The target is a haloacid dehalogenase from Agaricomycetes, and the binder is a 70-residue minibinder built from two helices joined by an acidic loop. The site poses a mixed chemical problem. Small greasy side chains on the target's helices offer shallow places to pack, while acidic and basic residues surround them and call for charges of the opposite sign. A binder has to fill the first without crowding it and answer the second without burying a charge that has no partner. The structures here are computed, and every effect on binding is likewise read from a model's scoring of the predicted interface, not from an experiment.

Target sequence: MSGGGYMHVLAFDIYGTILDTNTINVGLQSLLDIGEQKSTEICLLWRRYQLEYTWRLNSMGIYEPFDVVTSRAIEHALAEHGIKFDERKIVQIMAAYNRLQEFDDAAPAMQELRKLPNIEIVIFSNGTEDMVTKALQVDSLSTLTKRMFLADAAQTYKPSRAIYDGLVRHVNEGASQPVAADHVWLVSGNPFDVTGARSAGLQAIWVDRSSSGWIDRASRFEPTKVVQSLGEVVEFVRSL

Starting binder sequence: MASSSGEETEEEREERKFKRKLRWFLRQVEAFIELNKEEKKEDDDDDDDDDDDITKDIESFIGNLFKKLF

Predicted starting complex, target first:
């Protein structure tokens, strides 16, 4: 493959990939005046309901923006734990959610990827523009918001086929060197996203943040590459 | 010069982790204060007793978050 014809697009997932969703745990302990164990349980339920809600909405053919979905999911998790809340508390929790801490390897990895002439980076997320922009307002990551494809543009959530097809169209709009779907690489810590991308003909790098190994059983689709850090993504894509 | 290849010392790693935690803490504090400014502006016709409650909420949040992080 000639160097000029070998452009690859890395489509980076945000929540659970660049941003550590577990960092909200300390915020919840403070905002709800609860212990670490209870906060951990609530955070796990919050994430499960957040994702479940996107899948249920997809199945119903309905779209609600991710801030609404995320807000309703925390209300569900709190209600299940018998914790009373009012609208002000939910607004406070959502403000904290919009400022999750990035993973330690994110900024160094992005700095190295920007040096690679055959690599383009796009943010690919369920999050709204407001959520993603706020979350990436750290010095080393803020420029990533210049190129994004978000669920709002597709009016559907991962892992529906349509959002991955939309991503491929998006990255090729006005491109002097269009890329085929198999030159678009999802980079995601989320197995449902990895299998979604693979089913749509994309390549997928699974970032195994928990070192659990691949245990997803929803389909027979598998990641193209398994790594344990964003630094390993950099190492891998240098070989392309 | 074996470490000149960009490997981080333990002291450098601990300093970086602390700076990241501190920056994140300050971002949470800023966001919380900003949120309370938004609520106060929308409730201008409310009495002054709400200002004392908002201040106590801010102080409690900051104190609790600090204790959990540091």
């Amino acid at each position: 493959m000639s160097g000029g014809g070998y452009m690859h697009v890395l489509a980076f997932d945000i929540y659970g990939t660049i941003l550590d969703t577990n960092t909200i745990n300390v915020g919840l302990q403070s905002l709800l005046d609860i212990g670490e164990q209870k906060s951990t349980e609530i955070c796990l339920l919050w994430r499960r309901y957040q994702l479940e809600y996107t899948w249920r909405l997809n199945s119903m053919g309905i779209y609600e923006p991710f801030d609404v979905v995320t807000s309703r999911a925390i209300e569900h998790a709190l209600a299940e734990h018998g914790i009373k809340f009012d609208e002000r508390k939910i607004v406070q929790i959502m403000a904290a959610y919009n400022r999750l801490q990035e993973f330690d390897d994110a900024a160094p990895a992005m700095q190295e990827l920007r040096k690679l002439p055959n690599i383009e980076i796009v943010i690919f997320s369920n999050g709204t523009e407001d959520m993603v922009t706020k979350a990436l307002q750290v010095d080393s990551l803020s420029t990533l918001t210049k190129r994004m494809f978000l669920a709002d543009a597709a009016q559907t959530y991962k892992p529906s086929r349509a959002i991955y097809d939309g991503l491929v169209r998006h990255v090729n709009e006005g491109a002097s060197q269009p890329v085929a779907a198999d030159h678009v690489w999802l980079v995601s810590g989320n197995p449902f996203d990895v299998t979604g991308a693979r089913s749509a003909g994309l390549q997928a790098i699974w970032v195994d943040r928990s070192s659990s190994g691949w245990i997803d059983r929803a389909s027979r689709f598998e990641p193209t590459k398994v790594v344990q850090s964003l630094g390993e993504v950099v190492e891998f894509v240098r070989s392309l | 010069m074996a470490s000149s290849s960009g490997e981080e010392t333990e002291e450098e790693r601990e300093e970086r982790k602390f700076k990241r935690k501190l920056r994140w803490f300050l971002r949470q504090v800023e966001a919380f204060i900003e949120l309370n400014k938004e609520e106060k502006k929308e409730d201008d016709d409310d009495d002054d007793d709400d200002d004392d409650d908002i201040t106590k909420d801010i102080e409690s949040f900051i104190g609790n978050l600090f204790k959990k992080l540091f």

On the target, V26, L31, V91, A95 and A96 supply the greasy surface. R88 and R99 are basic; D20, D33, E102 and D104 are acidic. In the starting model, binder helix 1 carries most of the contacts. Its arginines R16 and R20 face the target's acidic loop, W24 packs on T23 and Q101, F32 and L35 cover the helix around V91 and Q92, and E39 pairs with R88. Binder helix 2 adds F61, N64, L65, K68 and L69, which lie along the target stretch from V26 to L31.

## Round 1: L35→A

L35 sits in the middle of binder helix 1, where it packs on the target's V91 and Q92. The substitution trims this large greasy side chain to a single methyl group.

L35→A is predicted to improve binding by a large margin, and the variant becomes the parent. A35 still packs on V91 and Q92. Elsewhere, binder W24 now reaches V26, and binder Q28 packs on A96 and hydrogen-bonds to its backbone. A likely reason is size: a smaller residue may let the helix settle closer to the target.

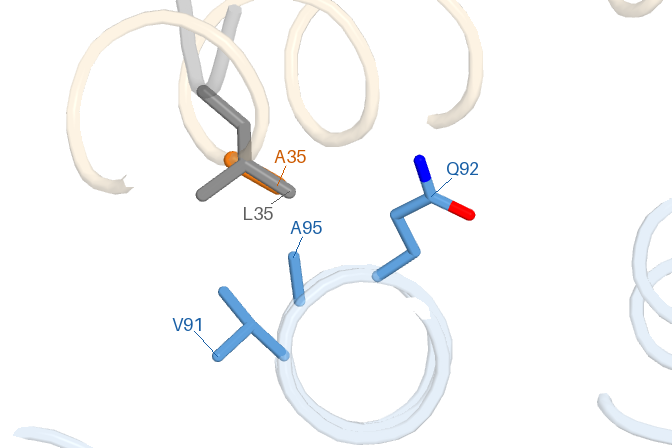
L35→A on binder helix 1, with the old side chain in gray, the new one in orange, and target residues V91, Q92 and A95 in blue. These views use one predicted model apiece and draw its polar contacts as dashes; the description keeps to bonds found in a majority of the models.

## Round 2: N64→K + K68→N

Both positions lie on binder helix 2. N64 packs on the target's S30, and K68 packs on V26 and Q29. The pair of substitutions moves the lysine from position 68 to position 64 and puts an asparagine where it was.

The N64→K + K68→N variant is predicted to bind the target better, and it becomes the parent. K64 keeps its contact with S30 and adds a salt bridge to D33, while N68 hydrogen-bonds to S30. Binder L65 loses its packing on V26. The gain probably reflects a positive charge placed near an acidic residue, though the two substitutions are not tested apart.

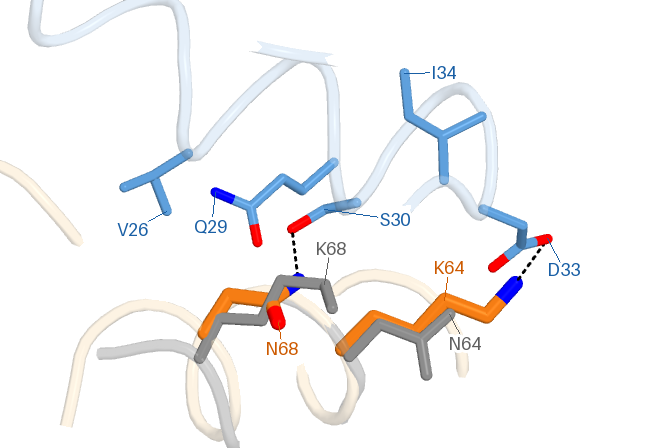
N64→K + K68→N on binder helix 2, near target residues V26, Q29, S30, D33 and I34.

## Round 3: R16→W + E39→H

These residues stand far apart on binder helix 1. R16 forms a salt bridge with the target's D104, and E39 packs on R88. The substitutions replace a charged side chain with a large aromatic one at position 16, and an acid with an imidazole at position 39.

R16→W + E39→H appears, in the model, to have no real effect on binding to the target, so the parent stays. W16 packs on D104 without the salt bridge, and H39 still packs on R88. Contact may be making up for lost charge, but the pair cannot show what either substitution does alone.

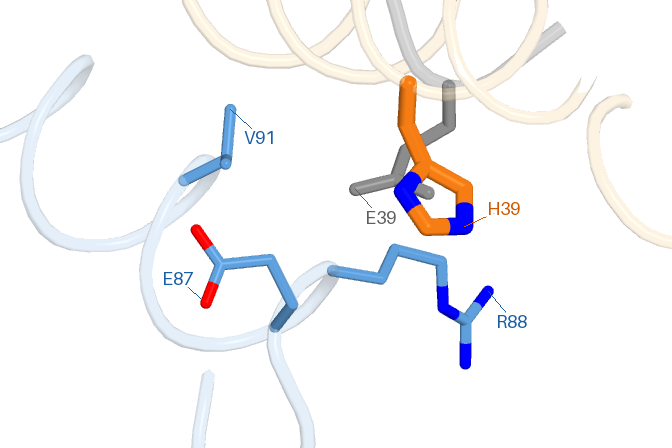
The E39→H half of the round, beside target residues E87, R88 and V91.

## Round 4: E42→K

E42 lies at the end of binder helix 1, close to the acidic loop, and has no steady contact with the target. The substitution reverses its charge.

E42→K is predicted to have next to no effect on binding, and the parent stays. K42 does form a salt bridge with the target's E87. One plausible reading is that an ion pair at the rim, open to water, adds little.

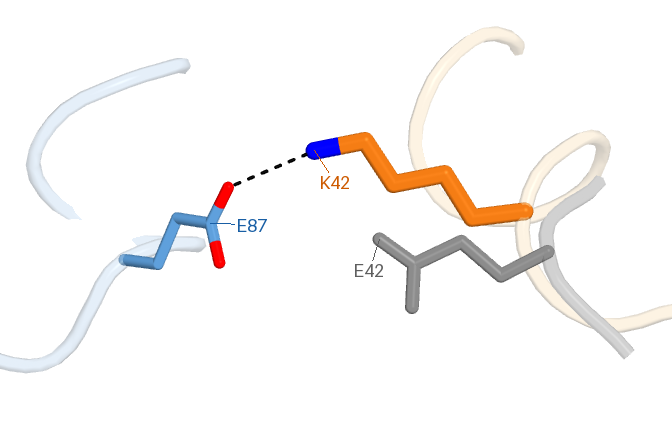
E42→K at the end of binder helix 1, facing target residue E87.

## Round 5: K21→R + A35→G

K21 barely reaches the target's Q101. A35, the residue introduced in round 1, packs on V91 and Q92. The first substitution keeps the positive charge; the second removes the last of the side chain at position 35.

The K21→R + A35→G variant is predicted to bind the target much worse, and the parent stays. R21 touches Q101 as lightly as K21 did, while G35 loses Q92 and only grazes V91. Binder R27 also loses its packing on V138, and the backbone of L65 gains a hydrogen bond to S30. The missing methyl group is the likelier cause, since glycine offers no side chain to pack and loosens helices, but the substitutions are tested only together.

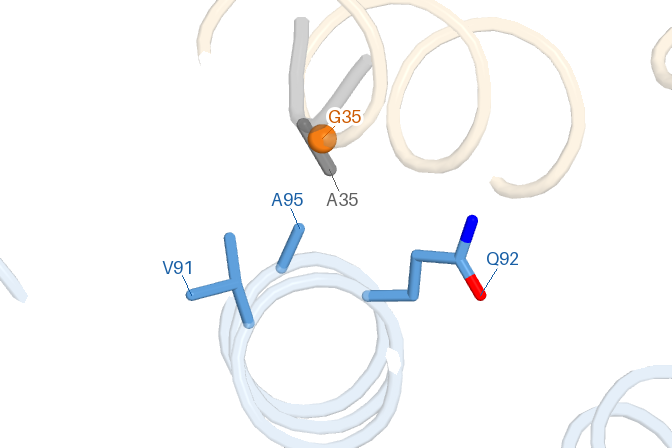
The A35→G half of the round, against target residues V91, Q92 and A95.

## Round 6: W24→I

W24 is on binder helix 1. In the parent it packs on the target's T23, V26 and Q101 and hydrogen-bonds to the backbone of R99. The substitution exchanges a broad aromatic ring for a smaller, branched, purely greasy side chain.

W24→I appears to improve predicted binding to the target, and the variant becomes the parent. I24 keeps T23 and Q101 but gives up V26 and the hydrogen bond. Around it, the binder's arginines shift: R20 trades its salt bridge with E102 for one with D20, R23 pairs with D104, and R27 hydrogen-bonds to the backbone of L100 instead of K134. The smaller side chain may leave these arginines freer to find acidic partners.

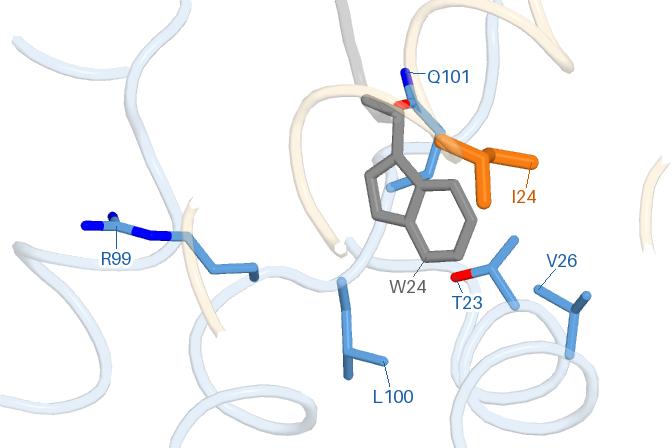
W24→I on binder helix 1, near target residues T23, V26, R99, L100 and Q101.

## Round 7: L69→Y

L69 is next to last in the binder, on helix 2, where it packs on the target's V26. The substitution brings in a larger aromatic ring with a polar hydroxyl.

L69→Y is predicted to weaken binding, and the parent stays. Y69 still packs on V26, and the backbone of binder L65 even gains a hydrogen bond to S30, so the contacts do not explain the loss. Tyrosine's extra bulk and polarity may simply suit a small valine less well.

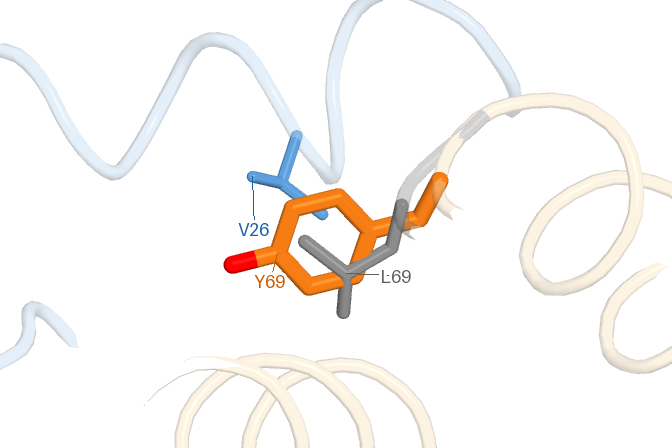
L69→Y near the end of binder helix 2, beside target residue V26.

## Round 8: T55→A

T55 is at the start of binder helix 2 and has no steady contact with the target. The substitution removes its hydroxyl and shortens the side chain.

The T55→A variant is predicted to bind the target about as well, and the parent stays. A55 has no steady contact either, which fits the flat result.

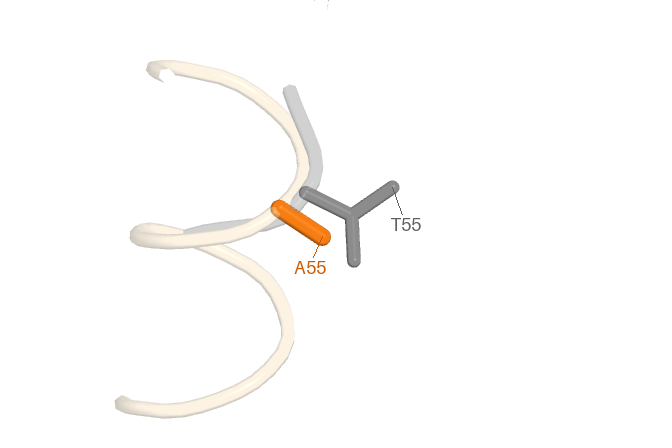
T55→A at the start of binder helix 2, with no target residue close enough to be drawn.

## Round 9: S4→L + D57→E

S4 lies in the loose leading segment of the binder, away from the target. D57 is on helix 2; it pairs with the target's R88 in the starting model but has no steady contact in the parent. The substitutions add a greasy side chain at position 4 and lengthen the acid at position 57.

S4→L + D57→E appears to have little or no effect on predicted binding to the target, and the parent stays. E57 now forms a salt bridge with R88, and L4 touches nothing. Since binder E39 already pairs with R88 in the parent, a second acid there may be redundant.

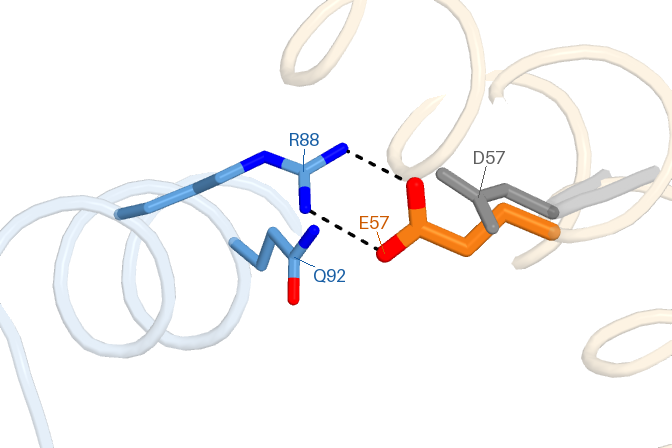
The D57→E half of the round, near target residues R88 and Q92.

## Round 10: S3→P

S3 is also in the leading segment and makes no steady contact. The substitution puts a rigid proline there.

S3→P is predicted to leave binding essentially unchanged, and the parent stays. P3 remains clear of the target, so there is no contact through which it would act.

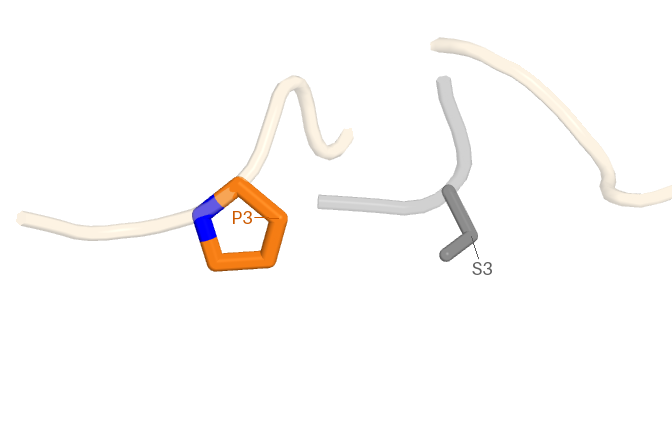
S3→P in the binder's leading segment, with no target residue close enough to be drawn.

## Round 11: S3→P + S4→L

The two leading-segment substitutions are now combined, again at positions where the parent's serines have no steady contact.

The S3→P + S4→L variant is predicted to bind the target about as well as the parent, which stays. Neither P3 nor L4 gains a steady contact, in line with their distance from the interface.

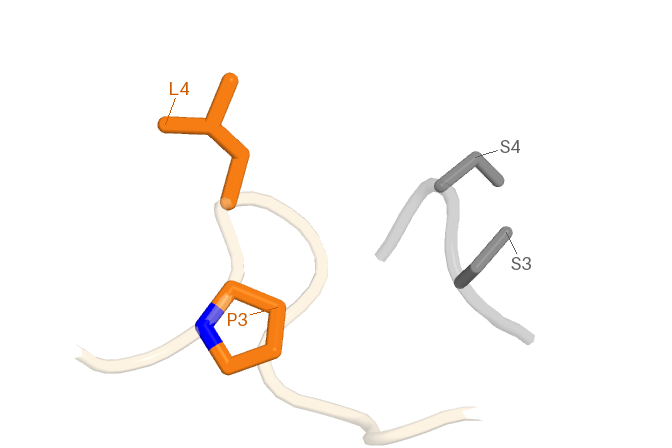
S3→P + S4→L in the binder's leading segment, with no target residue close enough to be drawn.

## Round 12: A31→Y + L65→H

A31 is on binder helix 1 and packs on the target's A95 and R99. L65 is on helix 2 and packs on V26 and S30. The substitutions put a large aromatic ring in place of a methyl group, and a polar ring in place of a greasy side chain.

A31→Y + L65→H appears to impair predicted binding to the target severely, and the parent stays. The model no longer places the binder with confidence, so contacts for Y31 and H65 cannot be read. Tyrosine is probably too bulky beside A95, and histidine a poor partner for V26, but the damage cannot be divided between them.

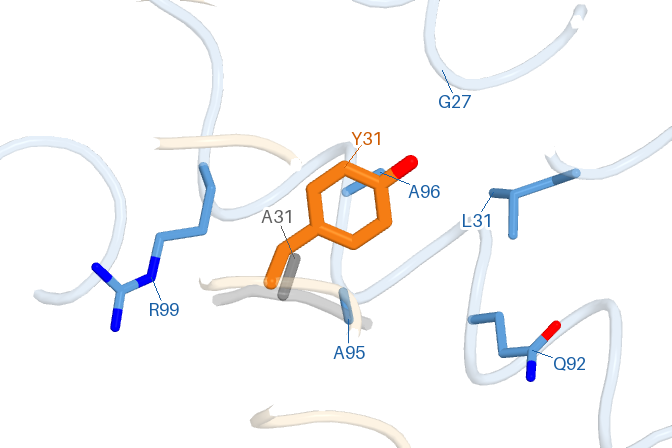
The A31→Y half of the round, near target residues G27, L31, Q92, A95, A96 and R99.

## Round 13: E42→K

The charge reversal from round 4 is repeated, this time on the parent that carries I24. E42 again has no steady contact with the target.

E42→K is predicted to make almost no difference to binding, and the parent stays. Here K42 has no steady contact, so the salt bridge to E87 seen in round 4 does not form reliably.

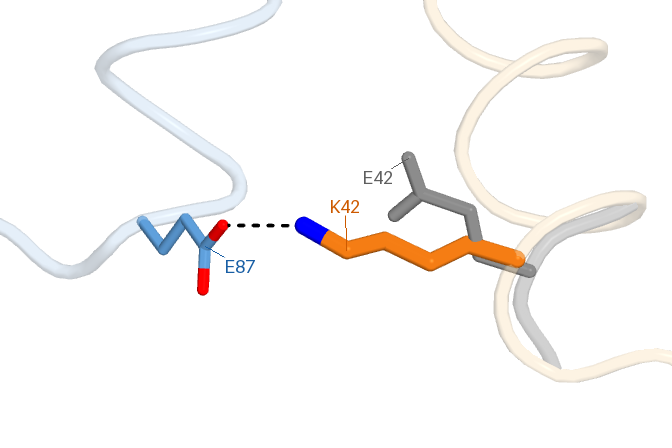
E42→K on the parent carrying I24, facing target residue E87.

## Round 14: S3→P + E42→K

Two substitutions already tried singly are joined: one in the leading segment, one at the end of helix 1. Neither S3 nor E42 has a steady contact in the parent.

The S3→P + E42→K variant is predicted to bind the target about as well, and the parent stays. P3 is still free of the target, while K42 again pairs with E87. With or without that salt bridge, the prediction hardly moves.

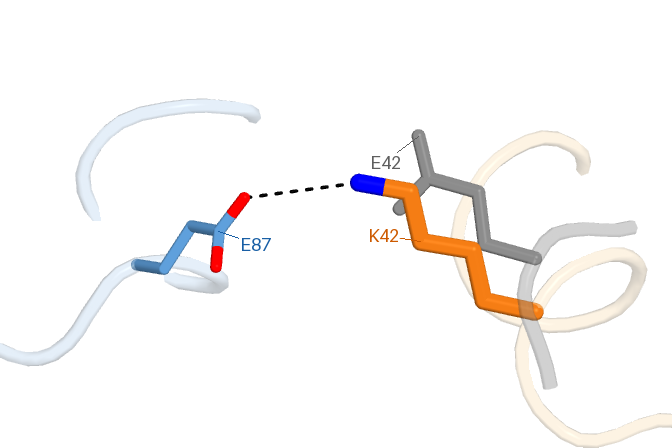
The E42→K half of the round, facing target residue E87.

## Round 15: A35→R + E39→D

Both residues are on binder helix 1. A35 packs on the target's V91 and Q92; E39 packs on R88 and forms a salt bridge with it. The substitutions place a long, charged side chain at position 35 and shorten the acid at position 39.

A35→R + E39→D appears to impair predicted binding to the target, and the parent stays. R35 packs on V91, Q92 and A95, yet binder A31 loses its own contact with A95, and D39 barely reaches R88. A bulky charge on a greasy patch and a shortened acid are both plausible causes, and the pair does not separate them.

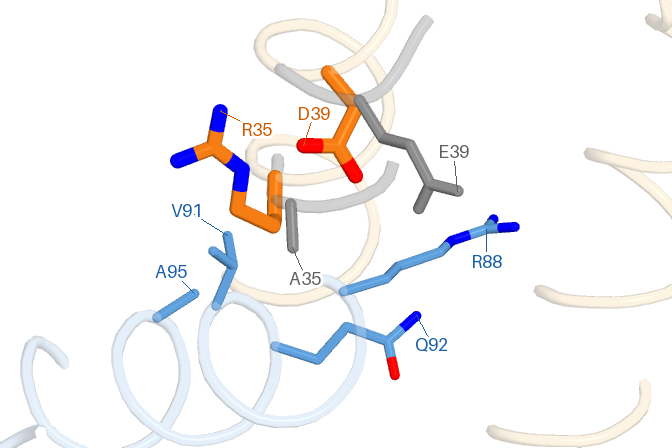
A35→R + E39→D on binder helix 1, near target residues R88, V91, Q92 and A95.

## Round 16: E38→L

E38 neighbours E39 on binder helix 1 but has no steady contact with the target. The substitution replaces its charge with a greasy side chain.

E38→L is predicted to have no appreciable effect on binding, and the parent stays. L38 finds no steady contact, so its greasiness has nothing on the target to work against.

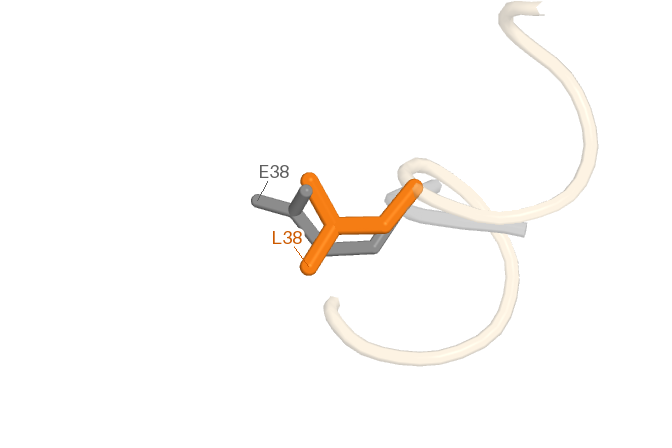
E38→L on binder helix 1, with no target residue close enough to be drawn.

## Round 17: D47→G

D47 belongs to the run of aspartates in the loop between the binder's helices, and it has no steady contact with the target. The substitution removes one negative charge and adds flexibility.

The D47→G variant is predicted to bind the target about as well, and the parent stays. G47 makes no steady contact either, as expected for a loop held away from the interface.

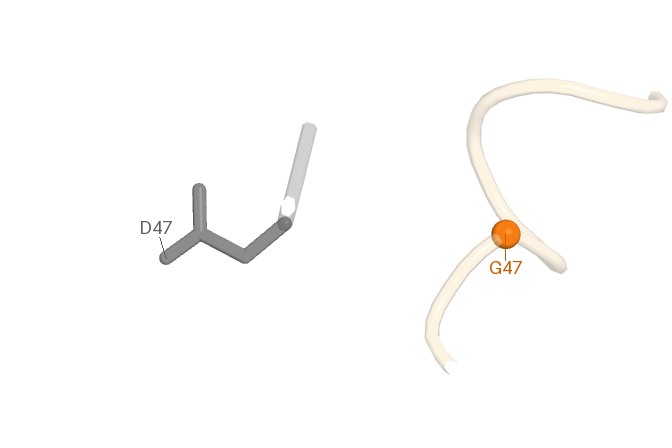
D47→G in the loop between the binder's helices, with no target residue close enough to be drawn.

## The overall best design

The best design is the parent set in round 6, which carries L35→A, N64→K, K68→N and W24→I. It is predicted to bind far better than the starting design, and its modelled interface is confident. K64 packs on S30 in this model, but its salt bridge to D33 is no longer listed.

Final binder sequence: MASSSGEETEEEREERKFKRKLRIFLRQVEAFIEANKEEKKEDDDDDDDDDDDITKDIESFIGKLFKNLF

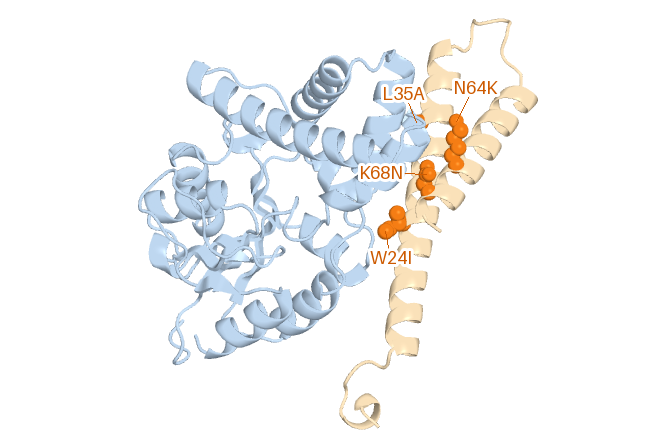
The whole final complex, with the target in pale blue, the binder in pale orange, and the side chains that differ from the start as orange spheres.

## What this target wants from a binder

The predictions favor a small side chain at binder position 35, against V91 and Q92. Alanine does much better than leucine there, and the variants carrying glycine or arginine do worse, though each of those came with a second substitution. Position 31, beside A95, probably also needs to stay small, and position 65 greasy, but those two were changed only together.

Near T23 and Q101, isoleucine at position 24 is favored over tryptophan. The arginines around it, R16, R20, R23 and R27, suit the acidic D20, E102 and D104, although the variant with tryptophan at position 16 holds its own alongside a second change. On helix 2, leucine at 69 is preferred to tyrosine against V26, and lysine at 64 with asparagine at 68 suits the polar stretch around S30 as a pair.

An acid at position 39 can pair with R88, but its importance remains open: histidine is tolerated in one pair, and aspartate appears in a weaker one. The predictions give little reason to spend changes on the leading segment, the acidic loop, or rim positions such as 38 and 42. What they most advise against is bulk or charge pressed onto the small greasy patch, and removing the side chain there altogether.